Side-chain swaps in a nanobody designed against a DUF6922 protein

The target was a DUF6922 domain-containing protein from Bacteroidales, or one domain of it: MTIFDEYKTYTGDSSISPSLLWEYDLSHFDWWKTRKVVVQRVIERGWLKDFYAAFNLYGGIEGFREIIKEIPYLSARDMNFVCIVFDLKKEELKCYTRKLLREQLLNS

The starting nanobody, numbered sequentially rather than by an antibody scheme, was: EVQLQASGGGLVQAGGSLRLSCAASRSLSDFITMGWYRQAPGKQRELVASINGYDVTNYPDSVKGRFAISRDNAENTVYLQMNSLKPEDTAVYYCNTIDNTGKQFWGQGTQVTVSS

This is the structural model for those sequences.
């Protein structure tokens, strides 16, 4: 069970709130090339409808999940959130692996 | 503009198989996500299968293991292989794509009817 159980019947919109991407010119925006930034912003500040729109855009919950793995930075809170909500292990996340390496270097 | 031509629907007995085709008027590399939705009379349209730029597929539990989405980039065509069909799968099936600019396109739909 996840907070996205209602997505199964969601038929709608792939429009992500423009306010999440306020610094970009969305009229000249390649949504695939920018997918890691977009997914990061949805995780950090998105409403439930933004998650659903991103799922539609990027190939469902599974497509979104695969993009999460490639995000270079997430806060510790957001890492915990995505692991719980999307059934991911921290070791699968590039952002976690990068954080762990930095911490190991500082402590060695 | 993108045109999507869905075909391959029809009448089939329960337990049977069908393969739907969705021919696109442009290269499939122009799309972030391609997929199939269905709508039965009086019900909301629901996702049946999707495939993205990583070739990651997604299926709801109701069809997982029975349906398979695939694509042929050379033919600009997306397929939905439907096996072990049930009367509950009866619906109009629509193909759908989203291009790199975020614009969404829909085919006209093809009727699938599964008799008991």
């Amino acid at each position: 069970m996840t907070i996205f159980d209602e997505y199964k019947t969601y038929t709608g919109d792939s429009s992500i709130s423009p306010s999440l991407l306020w610094e970009y010119d969305l009229s000249h925006f390649d949504w695939w090339k920018t997918r890691k930034v977009v997914v990061q912003r949805v995780i950090e500040r998105g409403w439930l409808k933004d998650f659903y729109a991103a799922f539609n855009l990027y190939g469902g919950i599974e497509g979104f999940r695969e993009i999460i793995k490639e995000i270079p930075y997430l806060s510790a809170r957001d890492m915990n959130f995505v692991c719980i909500v999307f059934d991911l292990k921290k070791e699968e996340l590039k952002c976690y692996t990068r954080k762990l390496l930095r911490e190991q270097l500082l402590n060695s | 503009e993108v045109q999507l031509q869905a075909s391959g629907g029809g009448l089939v007995q329960a337990g049977g198989s069908l393969r739907l085709s969705c021919a696109a008027s442009r290269s499939l590399s122009d799309f972030i996500t391609m997929g199939w939705y269905r709508q039965a009379p009086g019900k909301q349209r629901e996702l049946v299968a999707s495939i993205n730029g990583y070739d990651v597929t997604n299926y709801p539990d109701s069809v997982k293991g029975r349906f398979a989405i695939s694509r042929d980039n050379a033919e600009n065509t997306v397929y939905l292989q439907m096996n072990s069909l049930k009367p509950e799968d009866t619906a109009v099936y629509y193909c759908n794509t989203i291009d790199n600019t975020g614009k969404q396109f829909w085919g006209q739909g093809t009727q699938v009817t599964v008799s008991s």

All structures and effects on binding described here were predicted by computer, not measured at the bench.

The first step combined Y54H in the binder's CDR2 with N100E in CDR3. Y54 had touched target W32, R35, E66 and I67, hydrogen bonding to R35, while N100 had met target D30 and shared a backbone hydrogen bond with W31. The predicted outcome for engagement of the target was essentially no change, and the starting design remained the incumbent. H54 retained only target W32, and E100 grazed target F29 and W31. The binder also moved, and new framework contacts with target K8, T9 and T11 may have offset the losses.

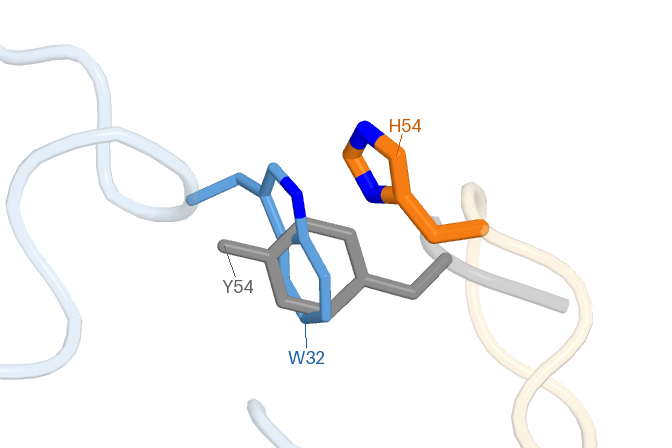
Y54H beside target W32, with the old binder overlaid on the new pose, the old side chain gray, the new one orange and the target blue. Each close-up shows one of several predicted models, with close polar atoms joined by dashes; the discussion ignores those that don't recur across predictions.

The second step paired Y54W with N58D in CDR2, where N58 had only skimmed target G59 to E62. With these swaps, the predicted affinity rose, and both were carried forward. W54 kept the tyrosine's four partners, though not its hydrogen bond. D58 hydrogen bonded to target Y7 and the I61 backbone, despite the like charge of target E62 nearby, and framework L47 gained contacts with target Y7 and K8. A broader ring and a charged hydrogen-bond acceptor could each have helped.

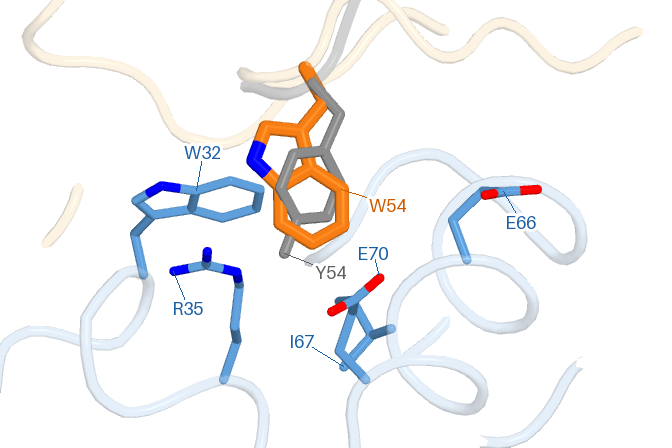
Y54W among target W32, R35, E66, I67 and E70.

Next came I98K and N100L in CDR3, replacing an isoleucine that lay against target L57 and the asparagine beside target D30 and W31. As far as modelled binding went, the pair was strongly detrimental. K98 met target N56 instead, L100 touched W31 without the backbone bond, and the displaced binder lost the contacts of its I32 with target W31, W32 and Y58. Lysine was probably a poor substitute beside a hydrophobic leucine.

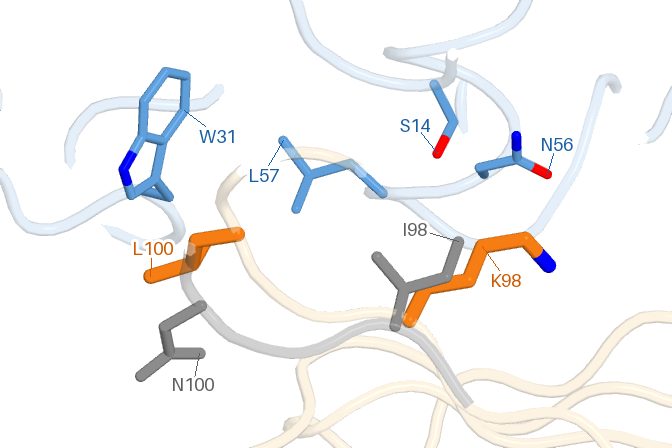
I98K and N100L near target S14, W31, N56 and L57, with the old binder overlaid on the new pose.

The fourth step introduced T33Y in CDR1 and Y59I in CDR2. T33 had hydrogen bonded to the backbone of target L57 and G59, whereas Y59 had merely brushed target K8. The computed outcome for engagement was a large loss. Y33 lay against target N56, I59 found no lasting partner, and binder I32 again left its aromatic neighbours as the nanobody moved. Tyrosine may have been too bulky for a site so near the target backbone.

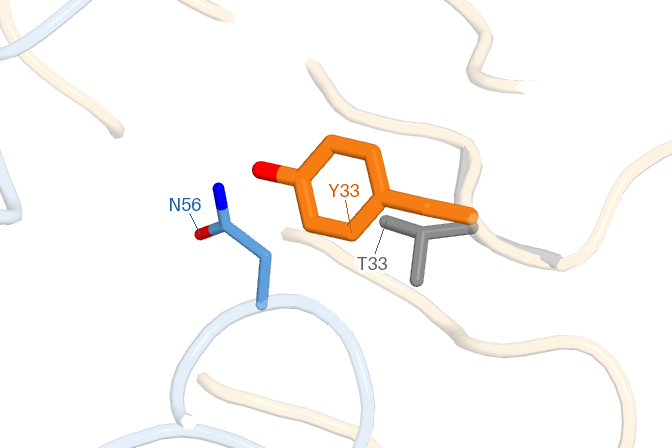
T33Y beside target N56, with the old binder overlaid on the new pose.

I32T and I98Q followed. In CDR1, I32 had nestled among target W31, W32, L57 and Y58, and I98 had shared L57. With these swaps, the expected affinity fell sharply. T32 kept only target L57, Q98 hydrogen bonded to target S14 and N56, and binder S50 and N52 lost hydrogen bonds to the target backbone. The new polar contacts apparently could not repay the loss of hydrophobic burial.

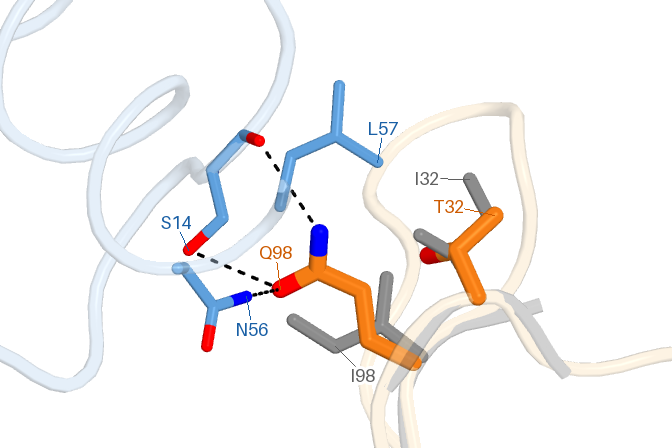
I32T and I98Q near target S14, N56 and L57, with the old binder overlaid on the new pose.

The sixth step, I32A with N100S, shortened two binder side chains that both adjoined target W31. For predicted binding, this was detrimental. A32 scarcely reached target L57, and S100 scarcely reached W31, forfeiting the backbone bond. Both were probably too small to cover this hydrophobic patch.

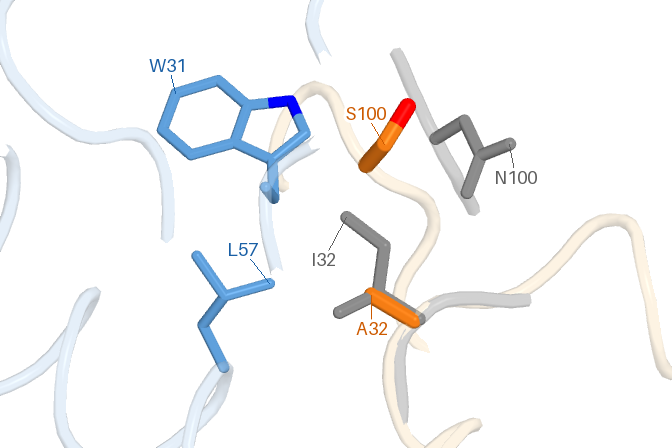
I32A and N100S near target W31 and L57, with the old binder overlaid on the new pose.

I32A was then combined with T57A and D58E. Besides I32 in its aromatic surroundings, these replaced T57, which had grazed target E62, and D58, the partner of target Y7 and I61. The modelled outcome for engagement was a severe loss. No reliable complex emerged, so contacts could not explain it. Since I32A had cost less in the preceding step, the CDR2 swaps may have contributed, perhaps by misplacing the carboxylate.

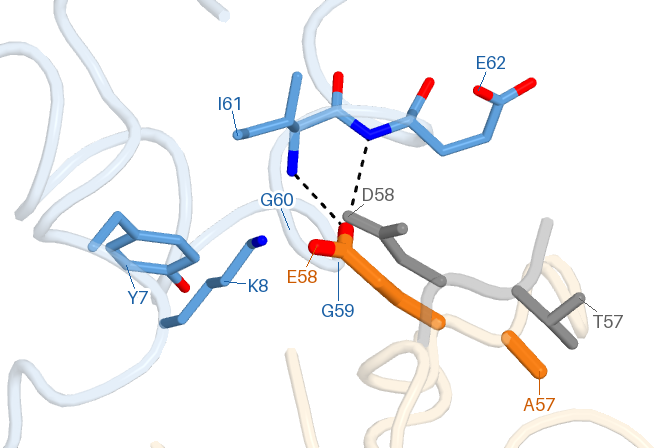
T57A and D58E near target Y7, K8 and G59 to E62.

The eighth step made V56S and I98V. V56, in CDR2, had rested against target E62, G63 and E66, and I98 against target L57. With this pair, the computed affinity dropped. V98 still reached target L57, but S56 made only glancing contacts with target G59, G63 and E66. Reduced nonpolar contact at binder position 56 was therefore a plausible cause.

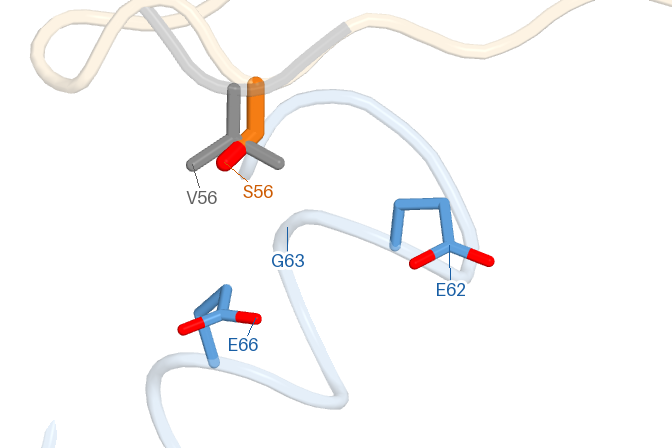
V56S beside target E62, G63 and E66.

I32T and I98V were next tried together, altering two isoleucines that converged on target L57. In terms of predicted binding, they were highly detrimental. T32 hydrogen bonded to that leucine's backbone but abandoned the aromatics, V98 made only faint contacts, and binder D58 lost target Y7. Both designs containing I32T had fallen steeply, suggesting that a polar group suited this hydrophobic site poorly.

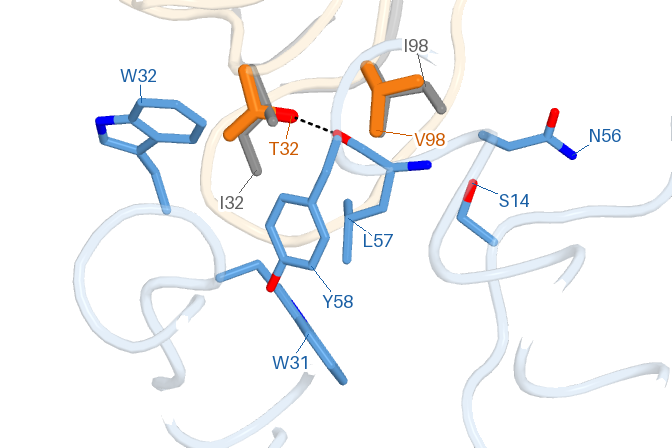
I32T and I98V near target S14, W31, W32, N56, L57 and Y58.

The tenth step brought T33V, D55G and G102L. T33 had bonded to the target backbone at L57 and G59, D55 in CDR2 had no steady partner, and G102 in CDR3 had lightly touched target W31. The predicted outcome for engagement was an improvement, and all three entered the incumbent. L102 lay against target S15, I16, W31 and L57, and its backbone hydrogen bonded to target S14. V33 traded hydrogen bonds for nonpolar contact with target L57, while G55 made no lasting contact. Binder I32 gave up target W32 and Y58, but W54 now spanned target W31, W32, L57 and Y58. Filling the space beside the former glycine seemed the likeliest benefit, although no variant isolated it.

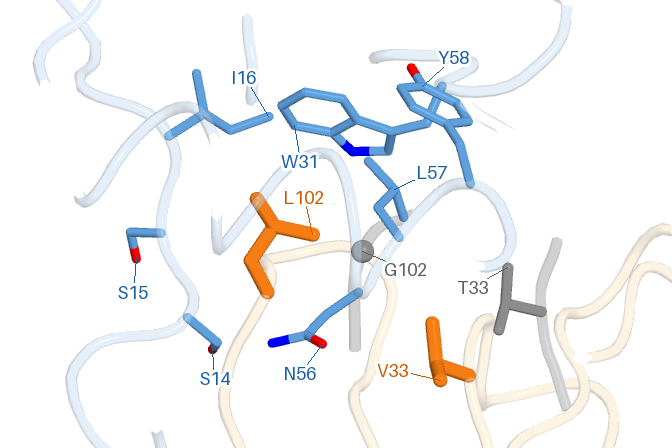
T33V and G102L among target S14, S15, I16, W31, N56, L57 and Y58.

I32V and M34L followed in CDR1. By now I32 touched only target W31 and L57, and M34 had no regular contact. With these swaps, the modelled affinity increased, and both were retained. V32 kept target L57 alone, L34 made no steady contact, and binder Q104 gained a hydrogen bond to the backbone of target T11. The contacts did not readily explain the gain. With W54 covering the aromatics, a smaller but still nonpolar residue may have sufficed at position 32.

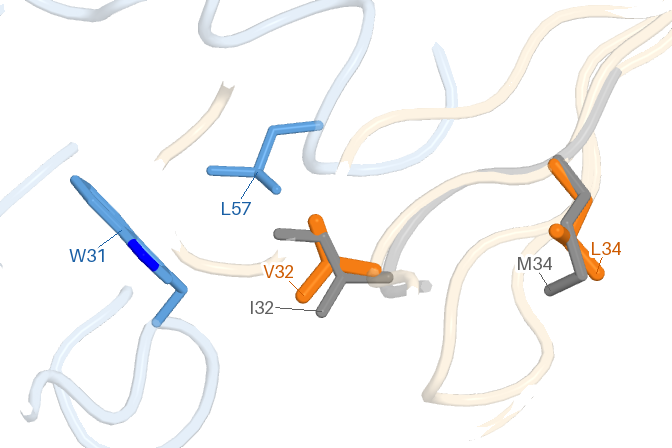
I32V and M34L with target W31 and L57.

The twelfth step combined V56F with Q104Y. V56 now lay against target G59, while Q104, in CDR3, hydrogen bonded to the backbone of target T11 and G12 and touched S14. As far as expected binding went, the pair was detrimental. F56 reached target W32 and Y104 bonded to target S14 and N56, but the glutamine's bonds vanished, as did that between binder L102 and target S14. A flexible amide probably matched this target loop better than a rigid ring.

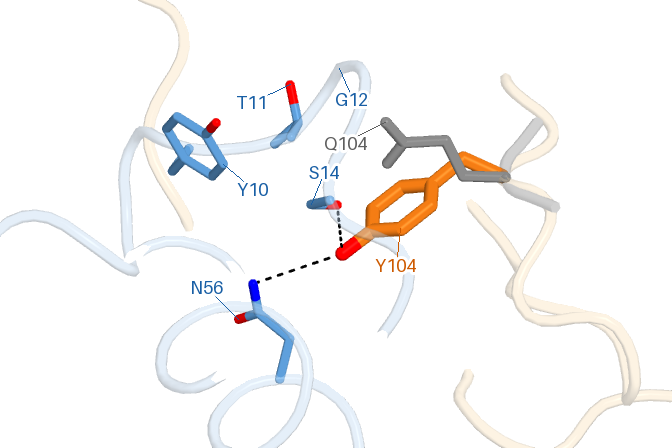
Q104Y near target Y10, T11, G12, S14 and N56.

N52R and W54F then altered CDR2, where N52 hydrogen bonded to the backbone of target L57 and W54 covered the aromatic cluster. The computed outcome for engagement was a heavy loss. The complex could not be modelled with confidence, leaving the cause uncertain. Arginine may have been too long for the asparagine's place, and phenylalanine offered less surface than tryptophan.

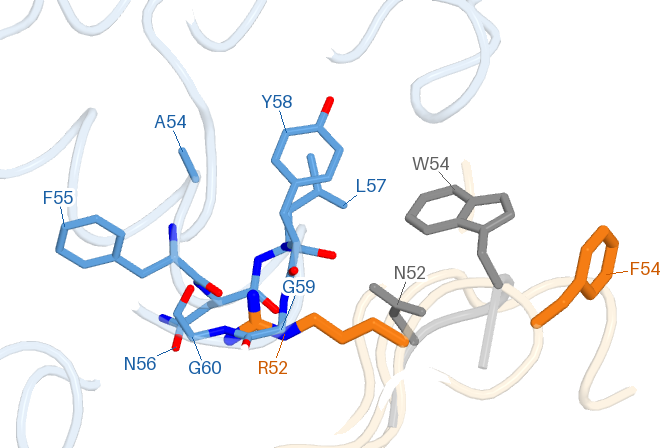
N52R and W54F near target A54 to G60, with the variant overlaid on the earlier design's pose.

The fourteenth step, W54Q with L102I, replaced two residues that shared target W31 and L57. With them, the predicted affinity fell steeply. Q54 held only target W32, and I102 touched target S14, S15 and W31 but missed I16 and L57. Binder V32 also lost target L57. Glutamine lacked the broad ring, and isoleucine, branching nearer the backbone, probably could not reach as leucine had.

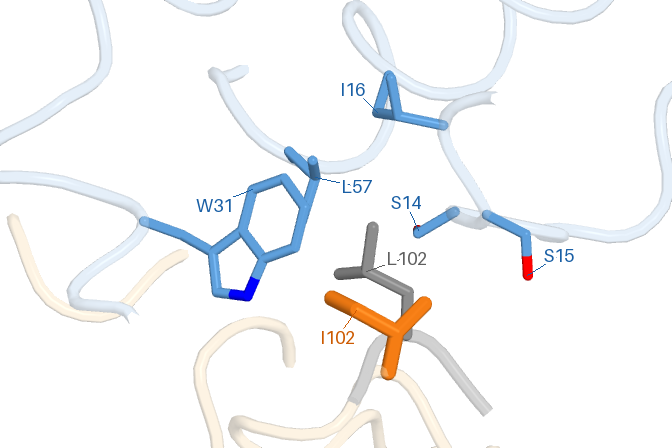
L102I beside target S14, S15, I16, W31 and L57.

W54Q was also paired with D58Y, removing both the ring on the aromatic cluster and the aspartate that bonded to target Y7 beside G59 and G60. For modelled binding, this was severely detrimental. No dependable arrangement was found, so the cause could only be surmised: to the loss of the tryptophan was added a bulky ring where a short carboxylate had fitted.

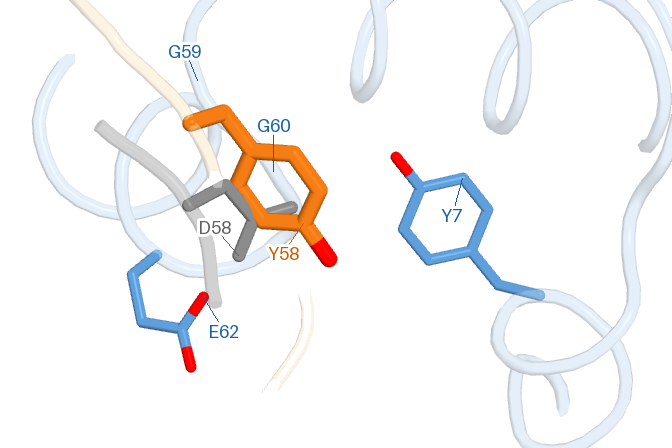
D58Y near target Y7, G59, G60 and E62.

The sixteenth step made V33L, T57I and N100R. V33 had lain against target L57, T57 had skimmed target G59, and N100 had hydrogen bonded with target F29 and W31. The expected outcome for engagement was a large loss. The binder's placement was too uncertain to interpret, though all three side chains had grown and crowding was possible.

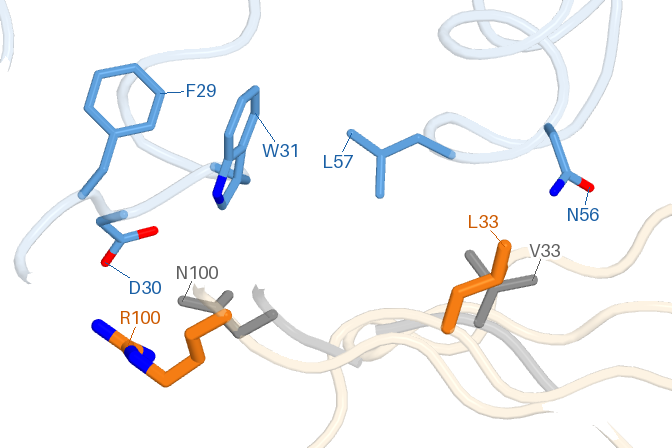
V33L and N100R near target F29, D30, W31, N56 and L57.

I98L was then combined with L102V. I98 by now only brushed target S14, whereas L102 bonded to S14 and touched target S15, I16, W31 and L57. With these swaps, the computed affinity dropped markedly. L98 grazed target N56, V102 retained only target S15 and W31, and binder Q104 lost its bond to target T11. Like isoleucine, valine missed target I16 and L57, suggesting that leucine's reach mattered.

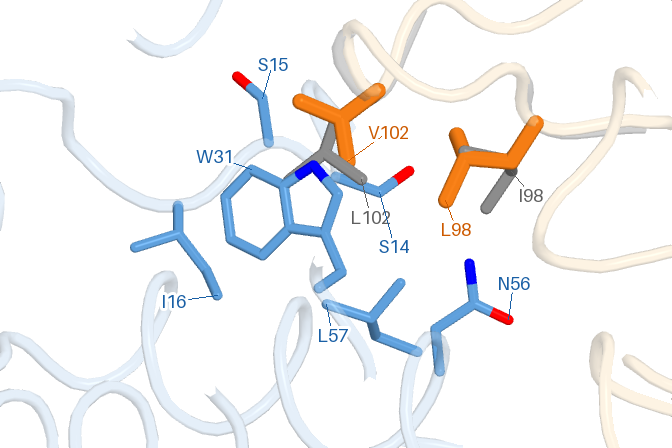
I98L and L102V near target S14, S15, I16, W31, N56 and L57.

The best design was thus that of the eleventh step, carrying I32V, T33V, M34L, Y54W, D55G, N58D and G102L. It had a confidently modelled interface and was predicted to bind far better than the start: EVQLQASGGGLVQAGGSLRLSCAASRSLSDFVVLGWYRQAPGKQRELVASINGWGVTDYPDSVKGRFAISRDNAENTVYLQMNSLKPEDTAVYYCNTIDNTLKQFWGQGTQVTVSS

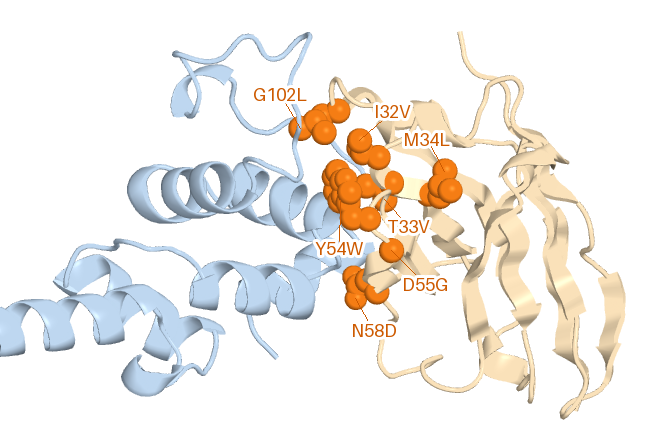
The final complex, with the target pale blue, the binder pale orange and side chains that differ from the start as orange spheres.

Overall, the predictions favored hydrophobic cover of the target surface formed by I16, W31, W32, L57 and Y58. On the binder this meant tryptophan at 54, leucine at 102 and compact nonpolar valines at 32 and 33. Around that core they favored N52, D58, N100 and Q104, which hydrogen bonded to target Y7 or to exposed backbone, along with V56 against target G59 and framework residues along target K8 to T11. Swaps were always made in groups, so single preferences remain inferences. With that caution, the predictions argued against threonine or alanine at binder position 32, bulk at 33, 52 or 58, replacing I98, β-branched residues at 102, and giving up W54 once the interface had formed around it.